The target is a DUF5615 domain-containing protein from the Patescibacteria group, and the sequence used here may cover just one of its domains.

Target sequence: MTLFLLDENLSPHLAIWLRHLGYAAKVARETNLKGRSDEDVVRWAQKHKAVILTSDLDFGEFFYGKSLGAFGVIILRSRSQGIDSFKKILKTLHAGKVLKDKRLISSLLVADENNYRWRKFNIE

The site is built around strands carrying Ile75, Arg77, Leu108, Val110 and Asn115 through Lys120. A helical stretch at Phe62 to Tyr64 and several loops complete it, mixing greasy side chains with charged ones. The binder is a 67-residue minibinder that lays two helices against this surface.

Starting binder: MSEEERRRRRRRFRELLREADEASAARESSPPGSSSEAQKRWDRAYDALFDFMEEVLKQARREAEQQ

Computed backbone of the complex, before any changes:
């Protein structure tokens, strides 16, 4: 069962909705990550084998750090930034069985309402 | 890694993601199945984004392993 860690900018209702689809989900504010750096968020996700959900363009700090390896992140690209838009994106990924693919924990996935593209990181 | 290198990487990531967004929008506004240029732009944008991210993570991994 895939565990999702939702960025603080995403509605907690989205986490509840994902749980109804059969996934585990946590919002960052429900963990020890409130006010922590993006690097700490990535380390938490790696430790718990979670996939980060974010709509935030400024999470570029995930690229820093001598100790960061591969991690899983889904970037939700939405013009409206509304929960219905995010649900539509995630419904498509769910229907495609992408959300339960174990490779997600080491992949970058970028999706909007119409398309998605993803790749498992190859860092060896 | 220096702060200047961090800023360059962040700027590059934003540029690549912005181009991916624009390529997606152009593809979306094209007639279905008819525009190979919009599809090629879309493919190139995402390949560049993923290749960049892989190189960033490879560098971070090498630096961590050298400690």
């Amino acid at each position: 069962m895939t565990l999702f860690l939702l960025d603080e900018n995403l509605s907690p209702h989205l986490a509840i909705w994902l749980r109804h689809l059969g996934y585990a989900a946590k919002v960052a504010r429900e963990t020890n990550l409130k006010g922590r750096s993006d690097e700490d968020v990535v380390r938490w996700a790696q430790k718990h084998k979670a996939v980060i959900l974010t709509s935030d363009l400024d999470f570029g700090e995930f690229f820093y750090g001598k100790s960061l390896g591969a991690f899983g992140v889904i970037i939700l690209r939405s013009r409206s930034q509304g929960i219905d838009s995010f649900k539509k994106i995630l419904k498509t990924l769910h229907a495609g069985k992408v959300l339960k693919d174990k490779r997600l924990i080491s992949s970058l996935l970028v999706a909007d309402e119409n398309n998605y593209r993803w790749r498992k990181f190859n860092i060896e | 890694m220096s702060e200047e290198e961090r800023r360059r990487r962040r700027r590059r990531f934003r540029e690549l993601l912005r181009e991916a967004d624009e390529a997606s929008a152009a593809r979306e506004s094209s007639p279905p199945g008819s525009s190979s240029e919009a599809q090629k732009r879309w493919d190139r944008a995402y390949d560049a984004l993923f290749d960049f991210m892989e190189e960033v993570l490879k560098q971070a991994r090498r630096e961590a392993e050298q400690q």

Every structure and binding effect described here is computed, not measured. Each mutant is made from the baseline, the best design up to that point, and is judged against it.

The first mutant has asparagine in place of Tyr46, a residue in the binder's second helix that rests on the target's Val110 and Arg117. For this binder, the mutation is predicted to hinder binding severely. No reliable bound arrangement emerges. A short, polar side chain probably cannot cover the valine and the hydrocarbon stem of the arginine as a ring does.

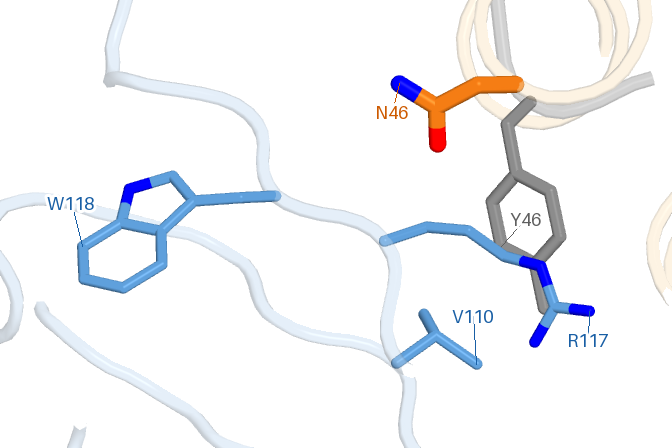
Asparagine (orange) in place of Tyr46 (gray), with the target's Val110, Arg117 and Trp118 in blue. Throughout, dashed lines are the polar contacts of just the one model drawn; the description keeps to bonds found in a majority of the models.

The next mutation puts glutamate in place of Arg7, which lies in the first helix and has no lasting contact with the target. Predicted affinity holds steady. The glutamate also stays clear, which likely explains why reversing the charge matters so little. The binder's Arg10 picks up a backbone hydrogen bond with the target's Tyr64, to no evident benefit.

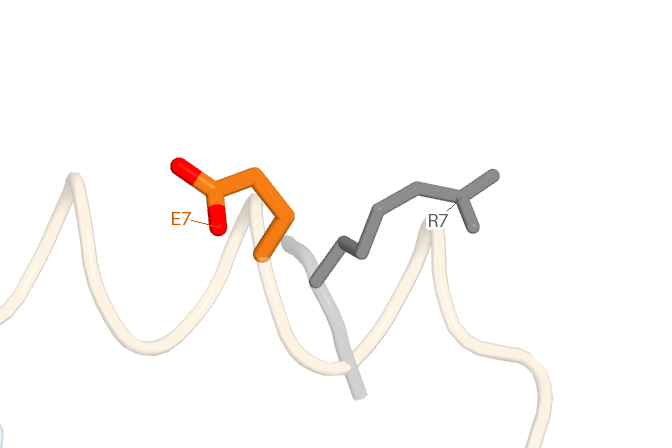
Glutamate in place of Arg7, with no target residue near enough to show.

Also in the first helix, proline goes in place of Phe13, whose ring lies against the target's Phe59 and Ile75. Computed affinity is greatly diminished versus the baseline, and the binder's placement becomes uncertain. Proline both removes a large hydrophobic surface and breaks the helix's backbone hydrogen bonding, so either effect could be responsible.

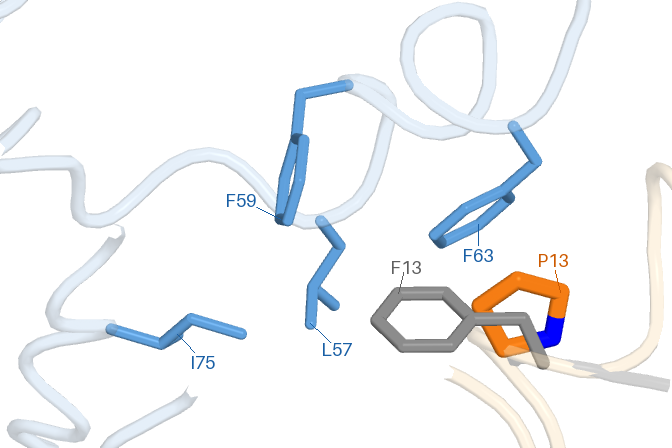
Proline in place of Phe13, overlaid on the baseline's pose, with the target's Leu57, Phe59, Phe63 and Ile75.

Another mutant has phenylalanine in place of Tyr46, the ring that covers the target's Val110 and Arg117. This mutation is predicted to help binding, and it enters the baseline. Phenylalanine touches the same residues, so the contacts do not explain the gain. They do suggest that the ring can do the packing without the hydroxyl.

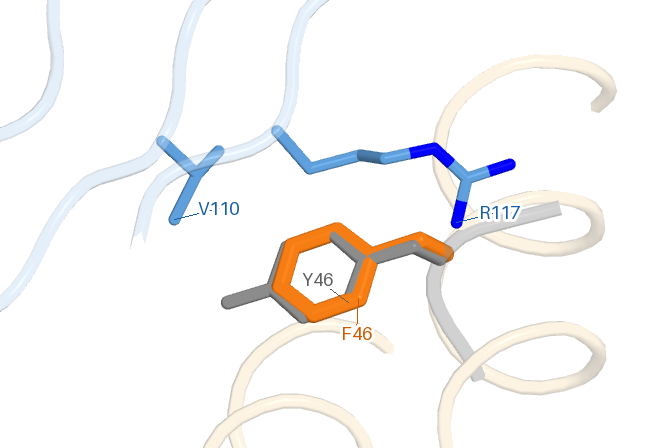
Phenylalanine in place of Tyr46, beside the target's Val110 and Arg117.

One helical turn along, the binder is modified with leucine in place of Phe50, which sits on the target's Leu108, Arg117, Trp118 and Arg119. Its modelled affinity falls sharply. Leucine keeps those neighbors and adds Val110, but the whole binder shifts. Its Met53 and Glu54 leave the target's Phe121, its Arg27 loses a hydrogen bond to Asn115, and its Glu28 approaches the like-charged Glu113. New contacts from the binder's Trp42 and Leu49 do not compensate. The broad, flat ring probably sets how the helix seats on the strands.

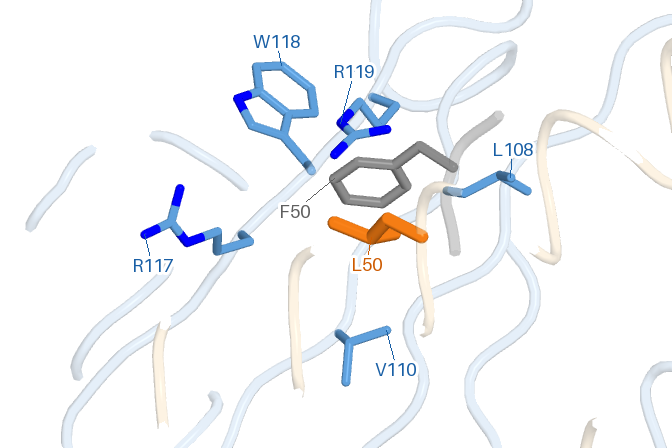
Leucine in place of Phe50, among the target's Leu108, Val110, Arg117, Trp118 and Arg119.

Leucine is then tried in place of Phe46, against the target's Val110 and Arg117. The baseline's predicted affinity is retained, and with no gain, phenylalanine stays. Leucine packs on the same pair, while the binder's Asp43 adds a backbone hydrogen bond with the target's Arg117 and its Arg61 forms a salt bridge with Glu124. Since leucine is tolerated and the similarly sized asparagine is not, this position seems to need hydrophobic character more than aromaticity.

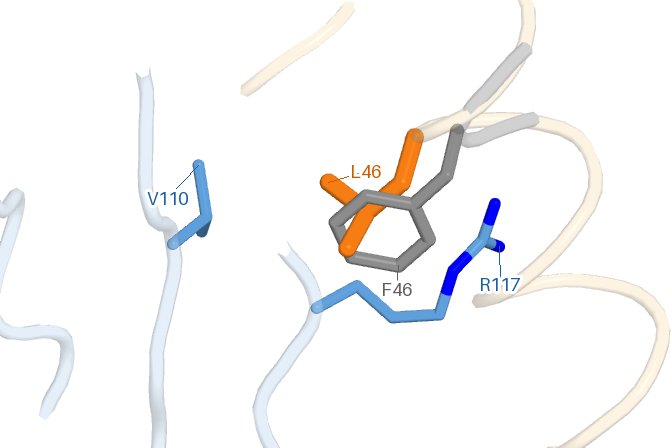
Leucine in place of Phe46, beside the target's Val110 and Arg117.

Toward the end of the second helix, leucine goes in place of Ala60, which only grazes the target's Gly65 and Ser67. For this binder, the mutation is expected to hinder binding. The leucine reaches the target's Phe63, Tyr64 and Gly65, but this added packing does not explain the loss. Touching more of the target is evidently no guarantee of a better prediction.

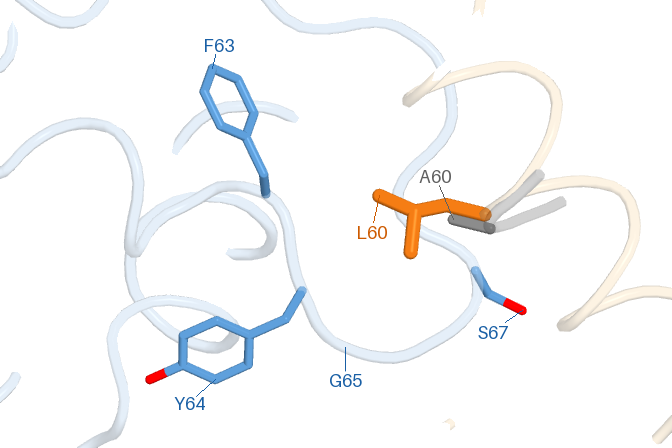
Leucine in place of Ala60, near the target's Phe63, Tyr64, Gly65 and Ser67.

The next mutant carries glutamine in place of Glu54 in the second helix. The glutamate forms a salt bridge with the target's Arg119, leans on Phe121 and Asn122, and hydrogen-bonds to the Asn122 backbone. Predicted affinity rises, and Gln54 joins Phe46 in the baseline. Glutamine gives up the salt bridge but keeps the rest. Elsewhere, the binder's Trp42 gains a hydrogen bond to the target's Asp112, and its Asp43 packs against Arg117. The binder's Asp47 and Asp51 already pair with Arg119, so another acid may be redundant, and a neutral amide may be easier to bury beside Phe121.

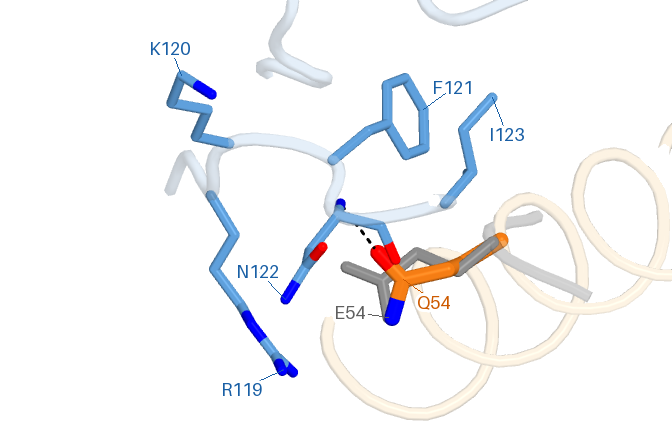
Glutamine in place of Glu54, alongside the target's Arg119 through Ile123.

A turn farther on, arginine goes in place of Lys58, which lies against the target's Ile123. Computed affinity stays at the baseline's level. Arginine preserves that contact and adds a hydrogen bond to the backbone of the target's Asn122. Both side chains offer a long hydrocarbon stem, which may be what counts here.

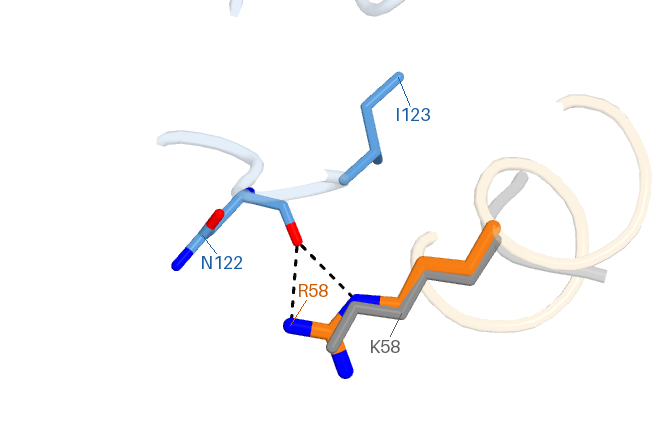
Arginine in place of Lys58, next to the target's Asn122 and Ile123.

The opposite exchange puts lysine in place of Arg61, a second-helix residue that just brushes the target's Ile123 and Glu124. The mutation is predicted to be binding-neutral. Lysine forms a salt bridge with Glu124, and the binder's Arg6 gains a hydrogen bond to the target's Tyr64. A charge pair at the target's very end is probably too exposed to water to add much.

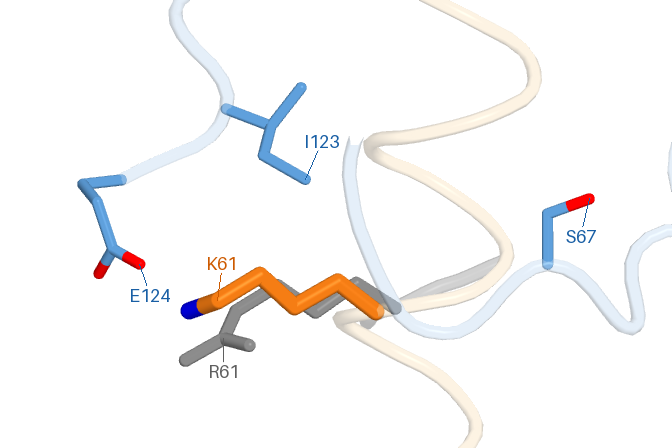
Lysine in place of Arg61, with the target's Ser67, Ile123 and Glu124.

In the first helix, the binder takes lysine in place of Arg14, which in this baseline makes a salt bridge with the target's Asp56. Its modelled affinity holds steady. Lysine finds no consistent partner, and the binder's Asp43 stops packing on the target's Arg117. The bridge to Asp56 therefore appears dispensable, at least while the position stays positively charged.

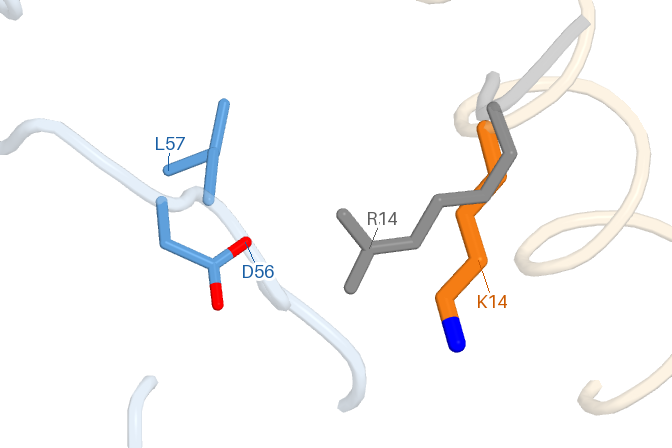
Lysine in place of Arg14, near the target's Asp56 and Leu57.

Glutamate in place of Arg7 is tried again, now with Phe46 and Gln54 present, and the arginine still has no regular partner on the target. Predicted affinity is retained from the baseline. Glutamate makes no lasting contact either, consistent with a position outside the interface.

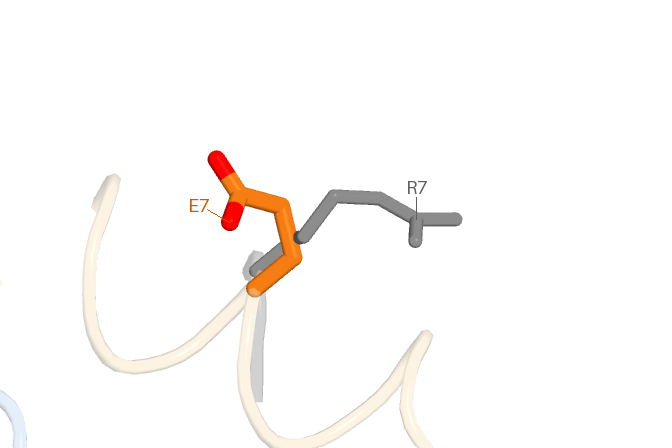
Glutamate in place of Arg7, with no target residue within drawing range.

At the tip of the second helix, alanine goes in place of Gln66, which has no persistent contact with the target. For this binder, the mutation is computed to be binding-neutral. Alanine is likewise out of touch, and it suits a helix, so there is probably little to disturb.

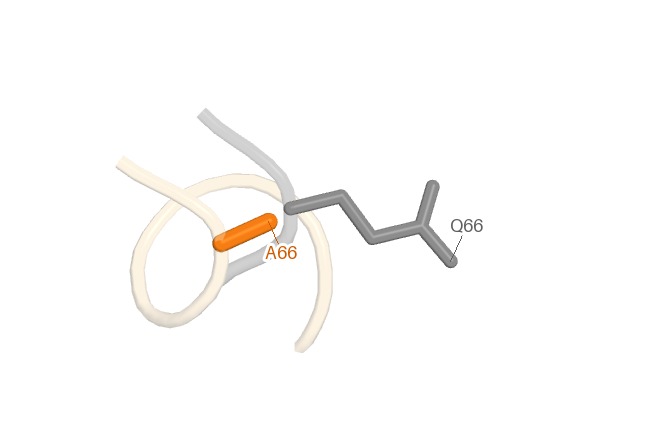
Alanine in place of Gln66, with no target residue close enough to appear.

Another mutant has tyrosine in place of Ala60, which now rests on the target's Gly65. Expected affinity is essentially unchanged. Tyrosine hydrogen-bonds to the backbone of the target's Phe63, while the binder's Arg9 loses its contact with Phe63 and its Leu57 loses Phe71. The gain and losses may cancel, and there seems to be room for a large side chain.

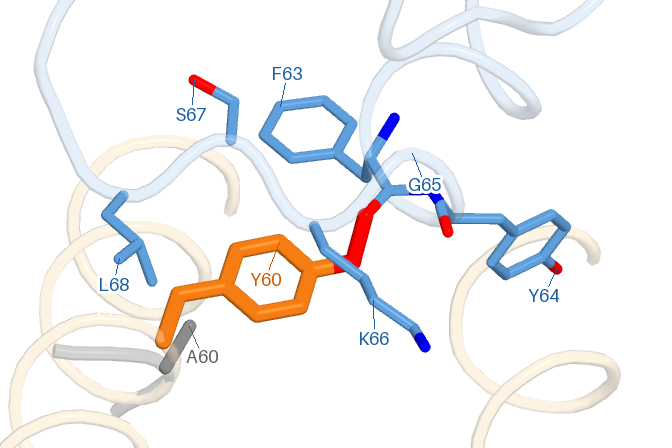
Tyrosine in place of Ala60, beside the target's Phe63 through Leu68.

Back in the first helix, tyrosine goes in place of Arg10, which pairs with the target's Asp58 and lies against Phe63. Affinity is predicted to match the baseline. Tyrosine keeps the Phe63 contact without the salt bridge, and the binder's Asp43 no longer packs on the target's Arg117. Covering Phe63, which either an arginine stem or a ring can do, may matter more than the charge.

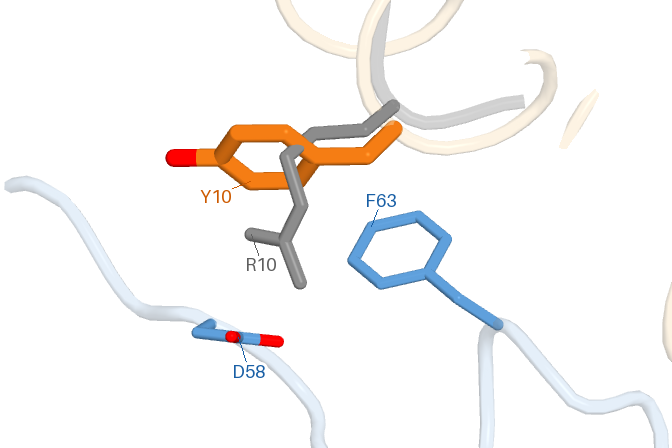
Tyrosine in place of Arg10, with the target's Asp58 and Phe63.

Leucine in place of Ala60 returns, this time in the baseline with Gln54, where the alanine touches the target's Gly65. The mutation is predicted to be binding-neutral. Leucine now lies on the target's Gly65 and Lys66, away from Phe63 and Tyr64. Its earlier penalty thus seems to depend on the surrounding design or pose, not on size alone. Alanine stays.

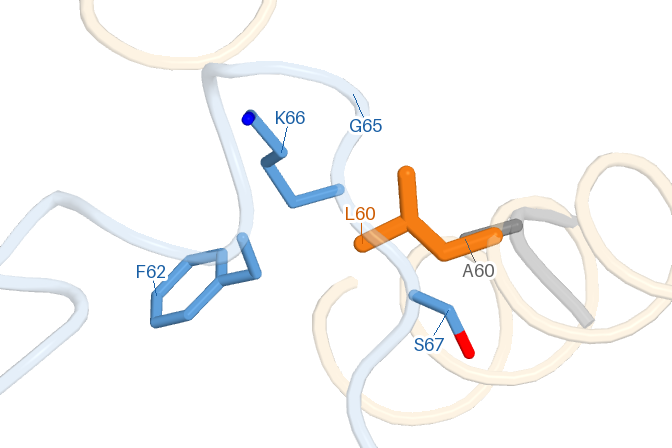
Leucine in place of Ala60, near the target's Phe62, Gly65, Lys66 and Ser67.

The binder is then modified with tyrosine in place of Phe46, which in this baseline spans the target's Leu108, Val110, Arg117, Trp118 and Arg119. Its predicted affinity holds steady. Tyrosine keeps all this packing and adds hydrogen bonds to the backbones of Leu108 and Arg119. Having these partners may offset the cost of burying the hydroxyl, so phenylalanine's earlier advantage looks dependent on context. Phe46 is kept.

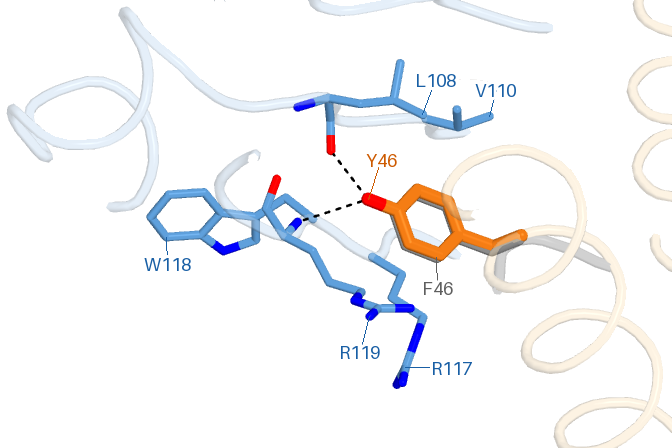
Tyrosine in place of Phe46, among the target's Leu108, Val110, Arg117, Trp118 and Arg119.

The best design overall has phenylalanine in place of Tyr46 and glutamine in place of Glu54. It is predicted to bind far better than the starting design, and its interface is modelled with confidence.

Final binder: MSEEERRRRRRRFRELLREADEASAARESSPPGSSSEAQKRWDRAFDALFDFMQEVLKQARREAEQQ

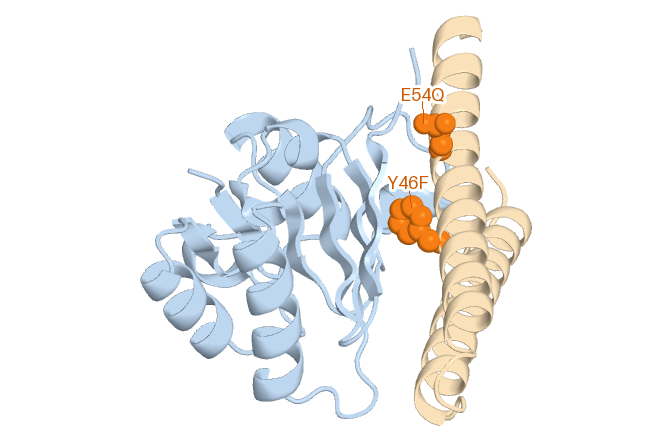
The final complex, with the target in pale blue, the binder in pale orange, and the changed side chains Phe46 and Gln54 as orange spheres.

The predictions favor a binder that covers the target's Leu108, Val110 and the stems of Arg117 and Arg119 with hydrophobic side chains. Binder position 50 does much better with phenylalanine than leucine. Position 46 accepts phenylalanine, leucine or, in the final context, tyrosine. Position 54 prefers glutamine to glutamate beside the target's Phe121 and Asn122, and position 13 is best left as a helical phenylalanine against the target's Leu57, Phe63 and Ile75.

Around this core, the final model pairs the binder's Asp21 with the target's Arg77, and its Asp43, Asp47 and Asp51 with Arg117 and Arg119. Its Trp42 covers the target's Val110, and its Met53 and Leu57 meet Phe62 and Phe121. None of these binder residues is mutated, so their importance is untested.

The predictions argue against a small polar residue at binder position 46, loss of the ring at 50, and proline at 13. They show no reward for extra bulk at 60, and little response to the mutations tried at 7, 10, 14, 58, 61 and 66, even when a salt bridge or hydrogen bond is added at the rim.